A minibinder for the cryptic POLO box 1 domain of PLK4

The target is cryptic POLO box 1 (CPB1) of the Xenopus laevis kinase PLK4: TLRSIISPLNAERLKPIRQKTKNAVVSILESGEVCMEFLKEQNSQERVKEVLRISCDGNLIYVYHPNEGKGFPLVDRPPSPPENRLSYTFDSLPEKYWKKYQYAAKFIKLVRSK

The starting design is an 89-residue minibinder: GEGLTEDEKENLEFASNFLLFLLRWALEEADKLSEEAVRRIRRHYRIVVEVDNLSRRQLERIMEELKRIVEENGVNLSFEVLEEFLAAQ

Predicted starting complex, target first:
């Protein structure tokens, strides 16, 4: 499982932040959640195609594809989770999301070192 | 990028993203930086944003320049996470 590689991330006591990169927007929300909005360019516009929304203690992960996979315009906050979001725990996260989770965990480590 | 696995390309993209965080965070300390240092950091920021497929060497050079600038100007930044991603290739 992912636990054999890393421990769950933890965003406790970190200030909210929202920072755009080339392929994603990375956030710590006011709620304490850690959010990864993965972007794709479509018709010369960046659209949010996939979101990982991770609880403050790193154990609950929502995965969703906004607007039924068509993507959502990039705005100042992540798209809300739809009813059809996928829900996982840290110990049940499918392997295809492990690298993205690890990226989020490393982002938290970077923020803590600031 | 020719000859890189998809995994290696993804790692370089993550490294680029962490370098952008560090460049931006250094600019938040602009009051501690000389005008020349600010211009250099902004130039590197543009390069990382605009240039596709920066190599590991190119990212390392930009990181090392940023390290020198922040050390010389008393700005505290940690490069551990970025170094970890660059070493993973």
């Amino acid at each position: 499982t992912l636990r054999s590689i890393i421990s769950p991330l933890n965003a406790e006591r970190l200030k909210p932040i929202r920072q755009k990169t080339k392929n994603a927007v990375v956030s710590i929300l006011e709620s304490g959640e850690v959010c990864m909005e993965f972007l794709k360019e479509q018709n010369s516009q960046e659209r949010v195609k996939e979101v990982l929304r991770i609880s403050c203690d790193g154990n609950l992960i929502y995965v969703y594809h906004p607007n039924e996979g068509k993507g959502f315009p990039l705005v100042d906050r992540p798209p809300s989770p739809p009813e059809n979001r996928l829900s996982y725990t840290f110990d049940s996260l499918p392997e295809k999301y492990w690298k993205k989770y690890q990226y989020a965990a490393k982002f938290i480590k970077l923020v803590r070192s600031k | 990028g020719e000859g890189l696995t998809e995994d290696e390309k993804e790692n370089l993209e993550f490294a680029s993203n962490f370098l952008l965080f560090l460049l931006r965070w250094a600019l938040e300390e602009a009051d501690k930086l000389s005008e020349e240092a600010v211009r250099r950091i902004r130039r590197h920021y543009r390069i990382v944003v605009e240039v596709d497929n920066l190599s590991r060497r190119q990212l390392e050079r930009i990181m090392e320049e940023l390290k020198r600038i922040v050390e010389e100007n008393g700005v505290n930044l940690s490069f551990e996470v970025l170094e970890e991603f660059l070493a993973a290739q």

On one side of the site, a target strand carrying Q19, K20 and T21 leads into a loop with K22 and N23. On the other, a helical stretch of the target presents Y103, F107, L110 and V111 among the lysines K99, K106 and K109, with K114 just beyond. The binder meets this surface mainly through helices 1 and 4.

Every structure and binding outcome here comes from prediction rather than experiment. Each design modifies the running best, initially the starting design, and residues belong to the binder unless assigned to the target.

1. Q: In helix 1, F14 rests against target K99 and Y103, and F18 against target Y103, K106, F107 and L110. What do F14H and F18I do?

A: They give a poorer predicted binder, so the starting design stays. H14 reaches only target Y103, and I18 only target L110. The smaller side chains probably cover the target helix less well, though neither replacement is tested alone.

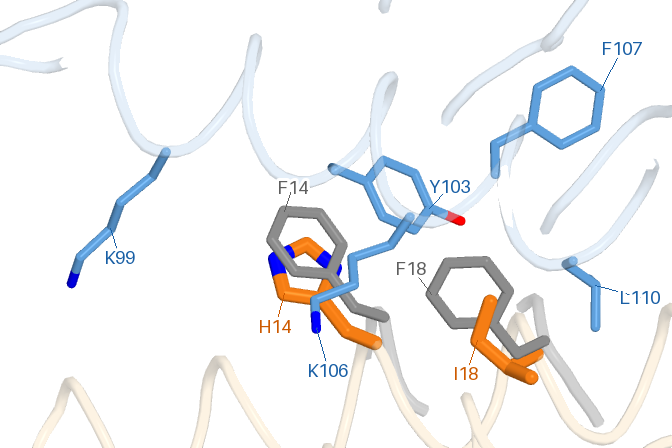
F14H and F18I, with old side chains in gray, new ones in orange, and target K99, Y103, K106, F107 and L110 in blue. Here and below, any dashes link polar atoms that lie close in one sampled model; the text follows the consensus of the predictions, so the two can differ.

2. Q: Also in helix 1, E13 touches target N23, while F21 lies among target Q19, T21, V26, F107 and L110. How does a design with E13D and F21I fare?

A: It is a far better predicted binder and becomes the running best. D13 hardly reaches target N23, and I21 keeps the ring's partners except target V26. R24 gains hydrogen bonds to target Q19 and the target K20 backbone. Isoleucine may let the helix settle against the strand, but either replacement could be responsible.

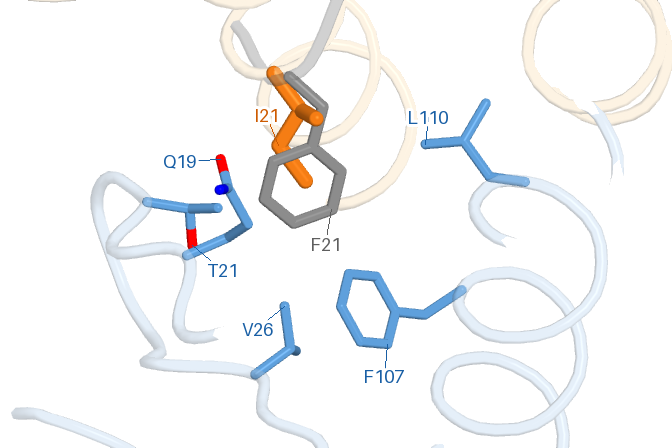
F21I among target Q19, T21, V26, F107 and L110.

3. Q: The backbone of V48, in helix 2, hydrogen-bonds to target K22, and E80, in helix 4, forms a salt bridge with target K109. What follows from V48K and E80N?

A: The pair is predicted to be harmful and is dropped. K48 puts a positive charge near target K22, and N80 has no lasting contact. Both changes plausibly weaken the charge match with this lysine-rich surface.

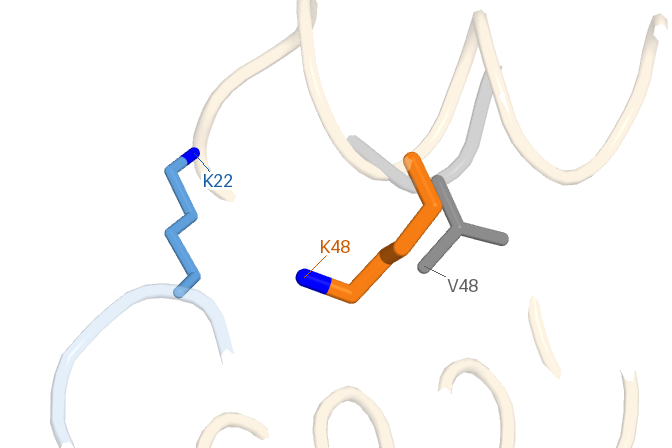
V48K beside target K22.

4. Q: F14 contacts target K99 and Y103, and E84, in helix 4, forms salt bridges with target K106 and K109. Do F14Y and E84D matter?

A: They are predicted to be harmless but bring no gain, so the running best stands. Both new residues keep the same partners, presumably because one remains aromatic and the other acidic.

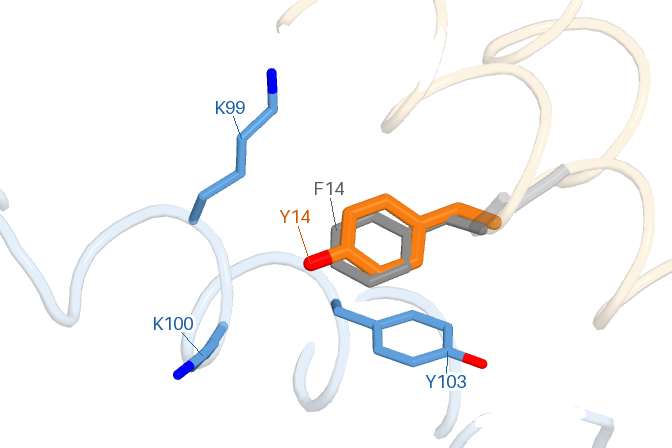
F14Y with target K99, K100 and Y103.

5. Q: R24, in helix 1, hydrogen-bonds to target Q19 and the target K20 backbone, while F85, in helix 4, leans on target K106. What about R24Q with F85A?

A: This is a far poorer predicted binder and is set aside. It cannot be placed reliably on the target, so there are no new contacts to interpret. Lost hydrogen bonding, lost nonpolar bulk or both could be the cause.

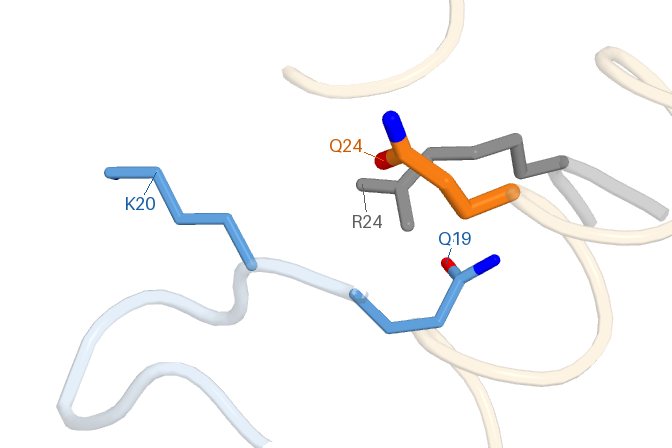
R24Q with target Q19 and K20.

6. Q: Q58 and E65, in helix 3, have no regular contact with the target. What is the effect of Q58E and E65D?

A: Predicted binding is about the same, and neither is kept. Some helix 1 contacts rearrange around target Y103, but both new residues stay off the interface, which probably explains the indifference.

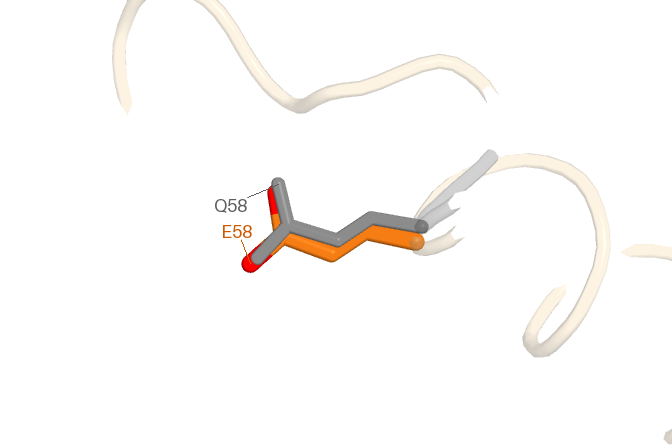
Q58E, with no target residue near enough to draw.

7. Q: W25, in helix 1, lies against target L110, V111 and K114, and V49, in helix 2, grazes target K22. Where do W25V and V49E lead?

A: They are predicted to be very harmful, leaving the running best in place. V25 only brushes target K114, while E49 remains marginal to target K22. The likelier cause is that valine cannot cover the nonpolar patch under tryptophan's broad ring.

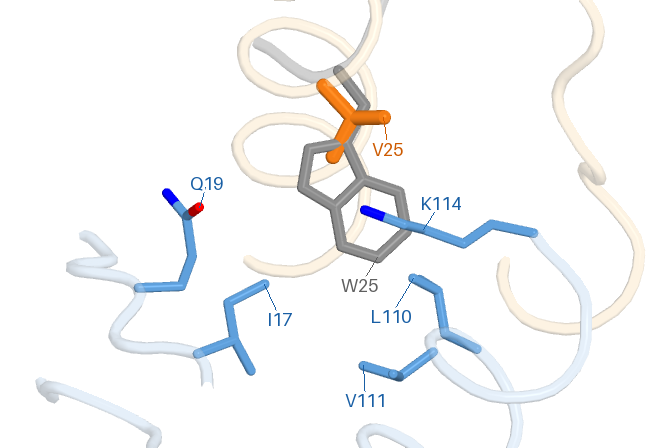
W25V with target I17, Q19, L110, V111 and K114.

8. Q: In helix 1, N11 hydrogen-bonds to target K99, and N17 to target T21, N23, Y103 and the target K22 backbone. How do N11Q and N17L fare?

A: The design is a far poorer predicted binder and is discarded. No trustworthy arrangement of the complex emerges. Leucine is close to asparagine in size, but its side chain cannot hydrogen-bond, so losing the N17 network is a reasonable suspicion. N11Q may contribute too.

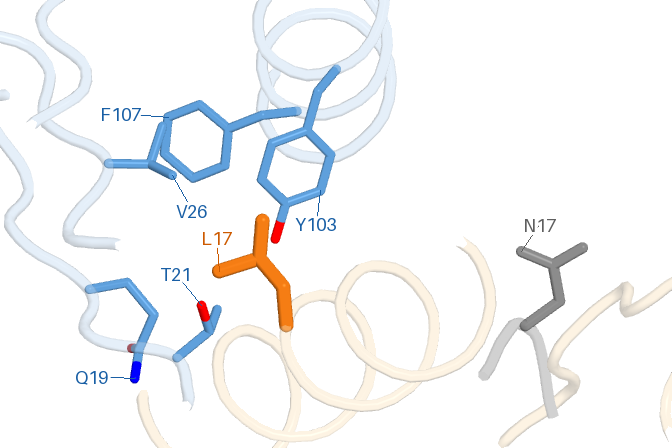
N17L, with the old binder laid onto the new pose, near target Q19, T21, V26, Y103 and F107.

9. Q: I21 sits among target Q19, T21, F107 and L110, and R24 hydrogen-bonds to the target strand. What happens with I21L and R24W?

A: Together they are predicted to be very harmful, and neither is carried forward. L21 keeps the same neighbors, but W24 loses the hydrogen bonds and scarcely meets target Q19. N17 also loses its bond to target T21. Either leucine's different branching or the bulky ring might disturb the fit along the strand.

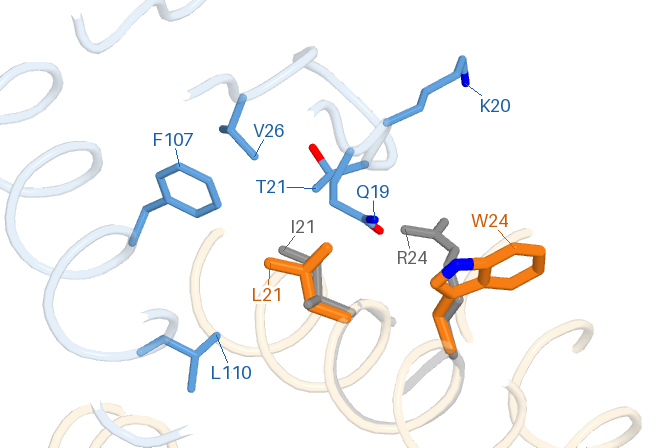
I21L and R24W with target Q19, K20, T21, V26, F107 and L110.

10. Q: L20, in helix 1, touches target K22, while N53, in a loop, has no consistent target partner. What do L20E and N53R bring?

A: They are predicted to be helpful, and this design becomes the running best. E20 rests on target T21 and hydrogen-bonds to the target K22 backbone, while R53 stays out of contact. A polar residue may suit this loop edge, although D52 loses its salt bridge to target K22 and an indirect effect of R53 remains possible.

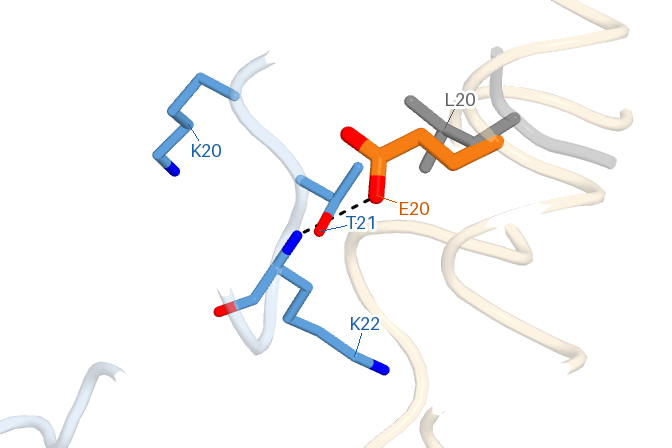
L20E beside target K20, T21 and K22.

11. Q: F14 now contacts target F38, K99, K100 and Y103. W25 touches target L110 and K114 and hydrogen-bonds to target Q19. What comes of F14I with W25Y?

A: A far poorer predicted binder results, so the running best holds. I14 loses target F38 and K100, and Y25 loses target Q19. Reduced coverage at both ends of the site probably accounts for it, in unknown shares.

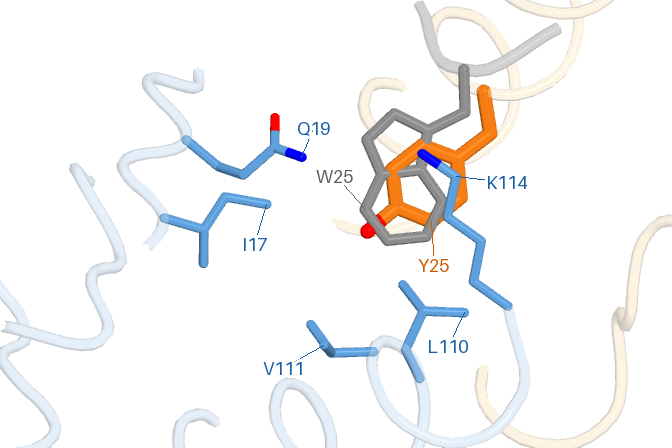
W25Y with target I17, Q19, L110, V111 and K114.

12. Q: G1, at the start of the chain, makes no stable target contact, and F85 lies on target Y103 and K106. How about G1S and F85I?

A: The pair is predicted to be slightly helpful, and both enter the running best. S1 remains free of the target, and I85 keeps the ring's partners, suggesting that an aliphatic side chain suffices here. The contacts do not clearly explain the small gain.

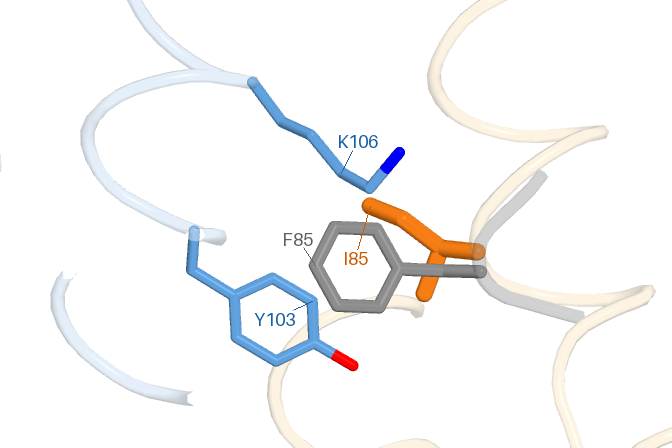
F85I against target Y103 and K106.

13. Q: In this running best, F14 meets target F38 and Y103, and F18 meets target K106 and F107. What do F14I and F18V change?

A: They make a poorer predicted binder and are left behind. I14 touches target K99 and Y103, while V18 reaches only target L110. As in design 1, a small branched residue at 18 loses target F107, hinting that the ring's reach matters, though position 14 changes both times.

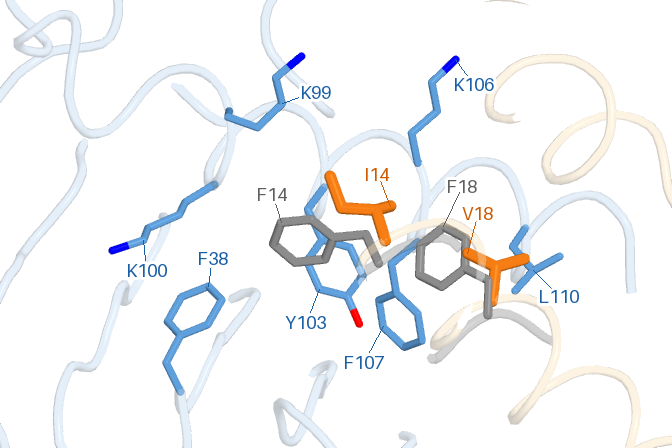
F14I and F18V with target F38, K99, Y103, K106, F107 and L110.

14. Q: R24 still hydrogen-bonds to target Q19 and the target K20 backbone, and S78, in a loop, skims target L110 and S113. What does R24W do alongside S78Q?

A: The combination is predicted to be harmless, without displacing the running best. W24 again gives up the hydrogen bonds, and Q78 settles against target S113. Those bonds therefore seem dispensable here, turning suspicion toward I21L in design 9 and F85A in design 5. However, Q78 or the replacements kept since then could be compensating.

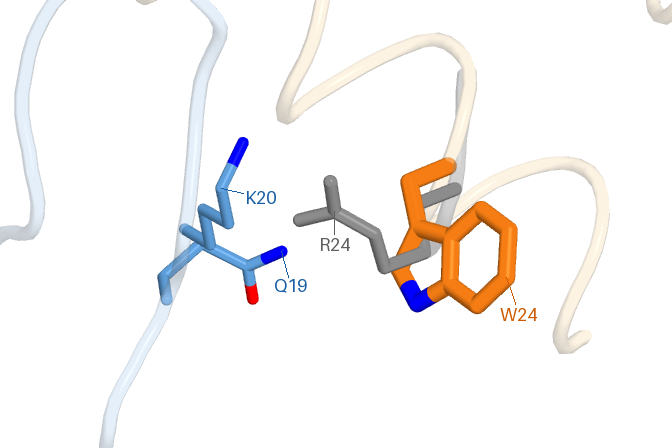
R24W beside target Q19 and K20.

15. Q: F14 touches target F38 and Y103, and the backbone of loop residue D52 hydrogen-bonds to target K22. How do F14L and D52E compare?

A: Predicted binding hardly changes, and the running best stays. L14 contacts target Y103 and K106, and E52 preserves the backbone bond. Position 14 apparently can do without a ring, which points toward positions 18 and 25 in designs 1, 11 and 13, without clearing histidine or isoleucine at 14.

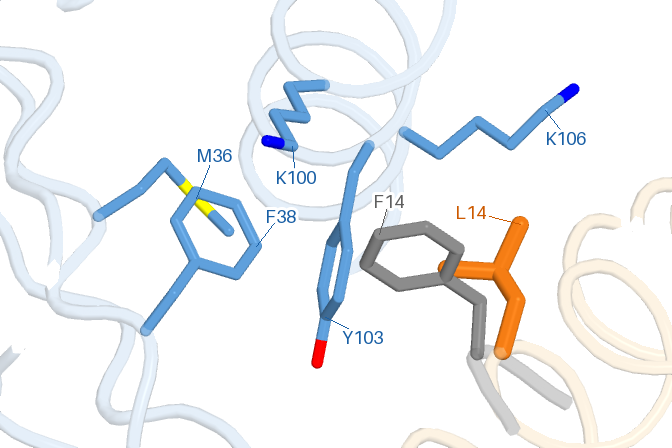
F14L with target M36, F38, K100, Y103 and K106.

The best overall is design 12, a far better predicted binder than the start, carrying G1S, E13D, L20E, F21I, N53R and F85I: SEGLTEDEKENLDFASNFLEILLRWALEEADKLSEEAVRRIRRHYRIVVEVDRLSRRQLERIMEELKRIVEENGVNLSFEVLEEILAAQ

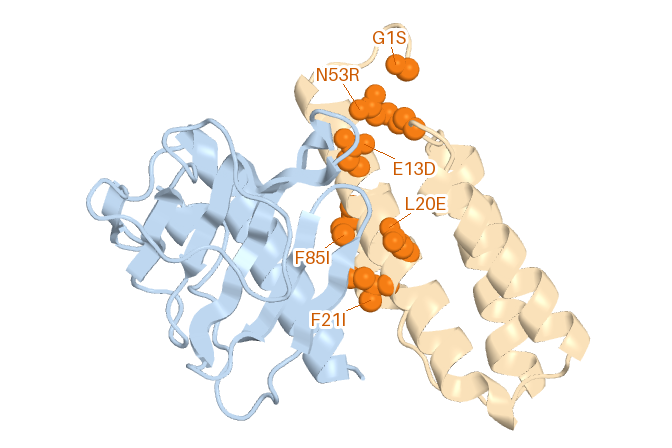
The final complex, with the target pale blue, the binder pale orange and side chains that differ from the start as orange spheres.

What does this target want from a binder? Because the replacements come in pairs, preferences at single positions are inferences. The predictions favor a nonpolar face on helix 1, with phenylalanine at 18 and isoleucine at 21 against target F107, and tryptophan at 25 over target L110 and V111. Position 14 accepts phenylalanine, tyrosine or leucine, and position 85 in helix 4 suits isoleucine or phenylalanine.

Around that face, the predictions favor hydrogen-bonding side chains, N17 and E20, beside the target's strand and loop, while R24 appears more negotiable. Acidic residues at 7, 28, 80 and 84 complement the target's lysines. The predictions disfavor designs that shrink 18 or 25, put leucine at 17 or 21, cut 85 down to alanine, or remove an acid facing target K109 while adding positive charge at 48, beside target K22.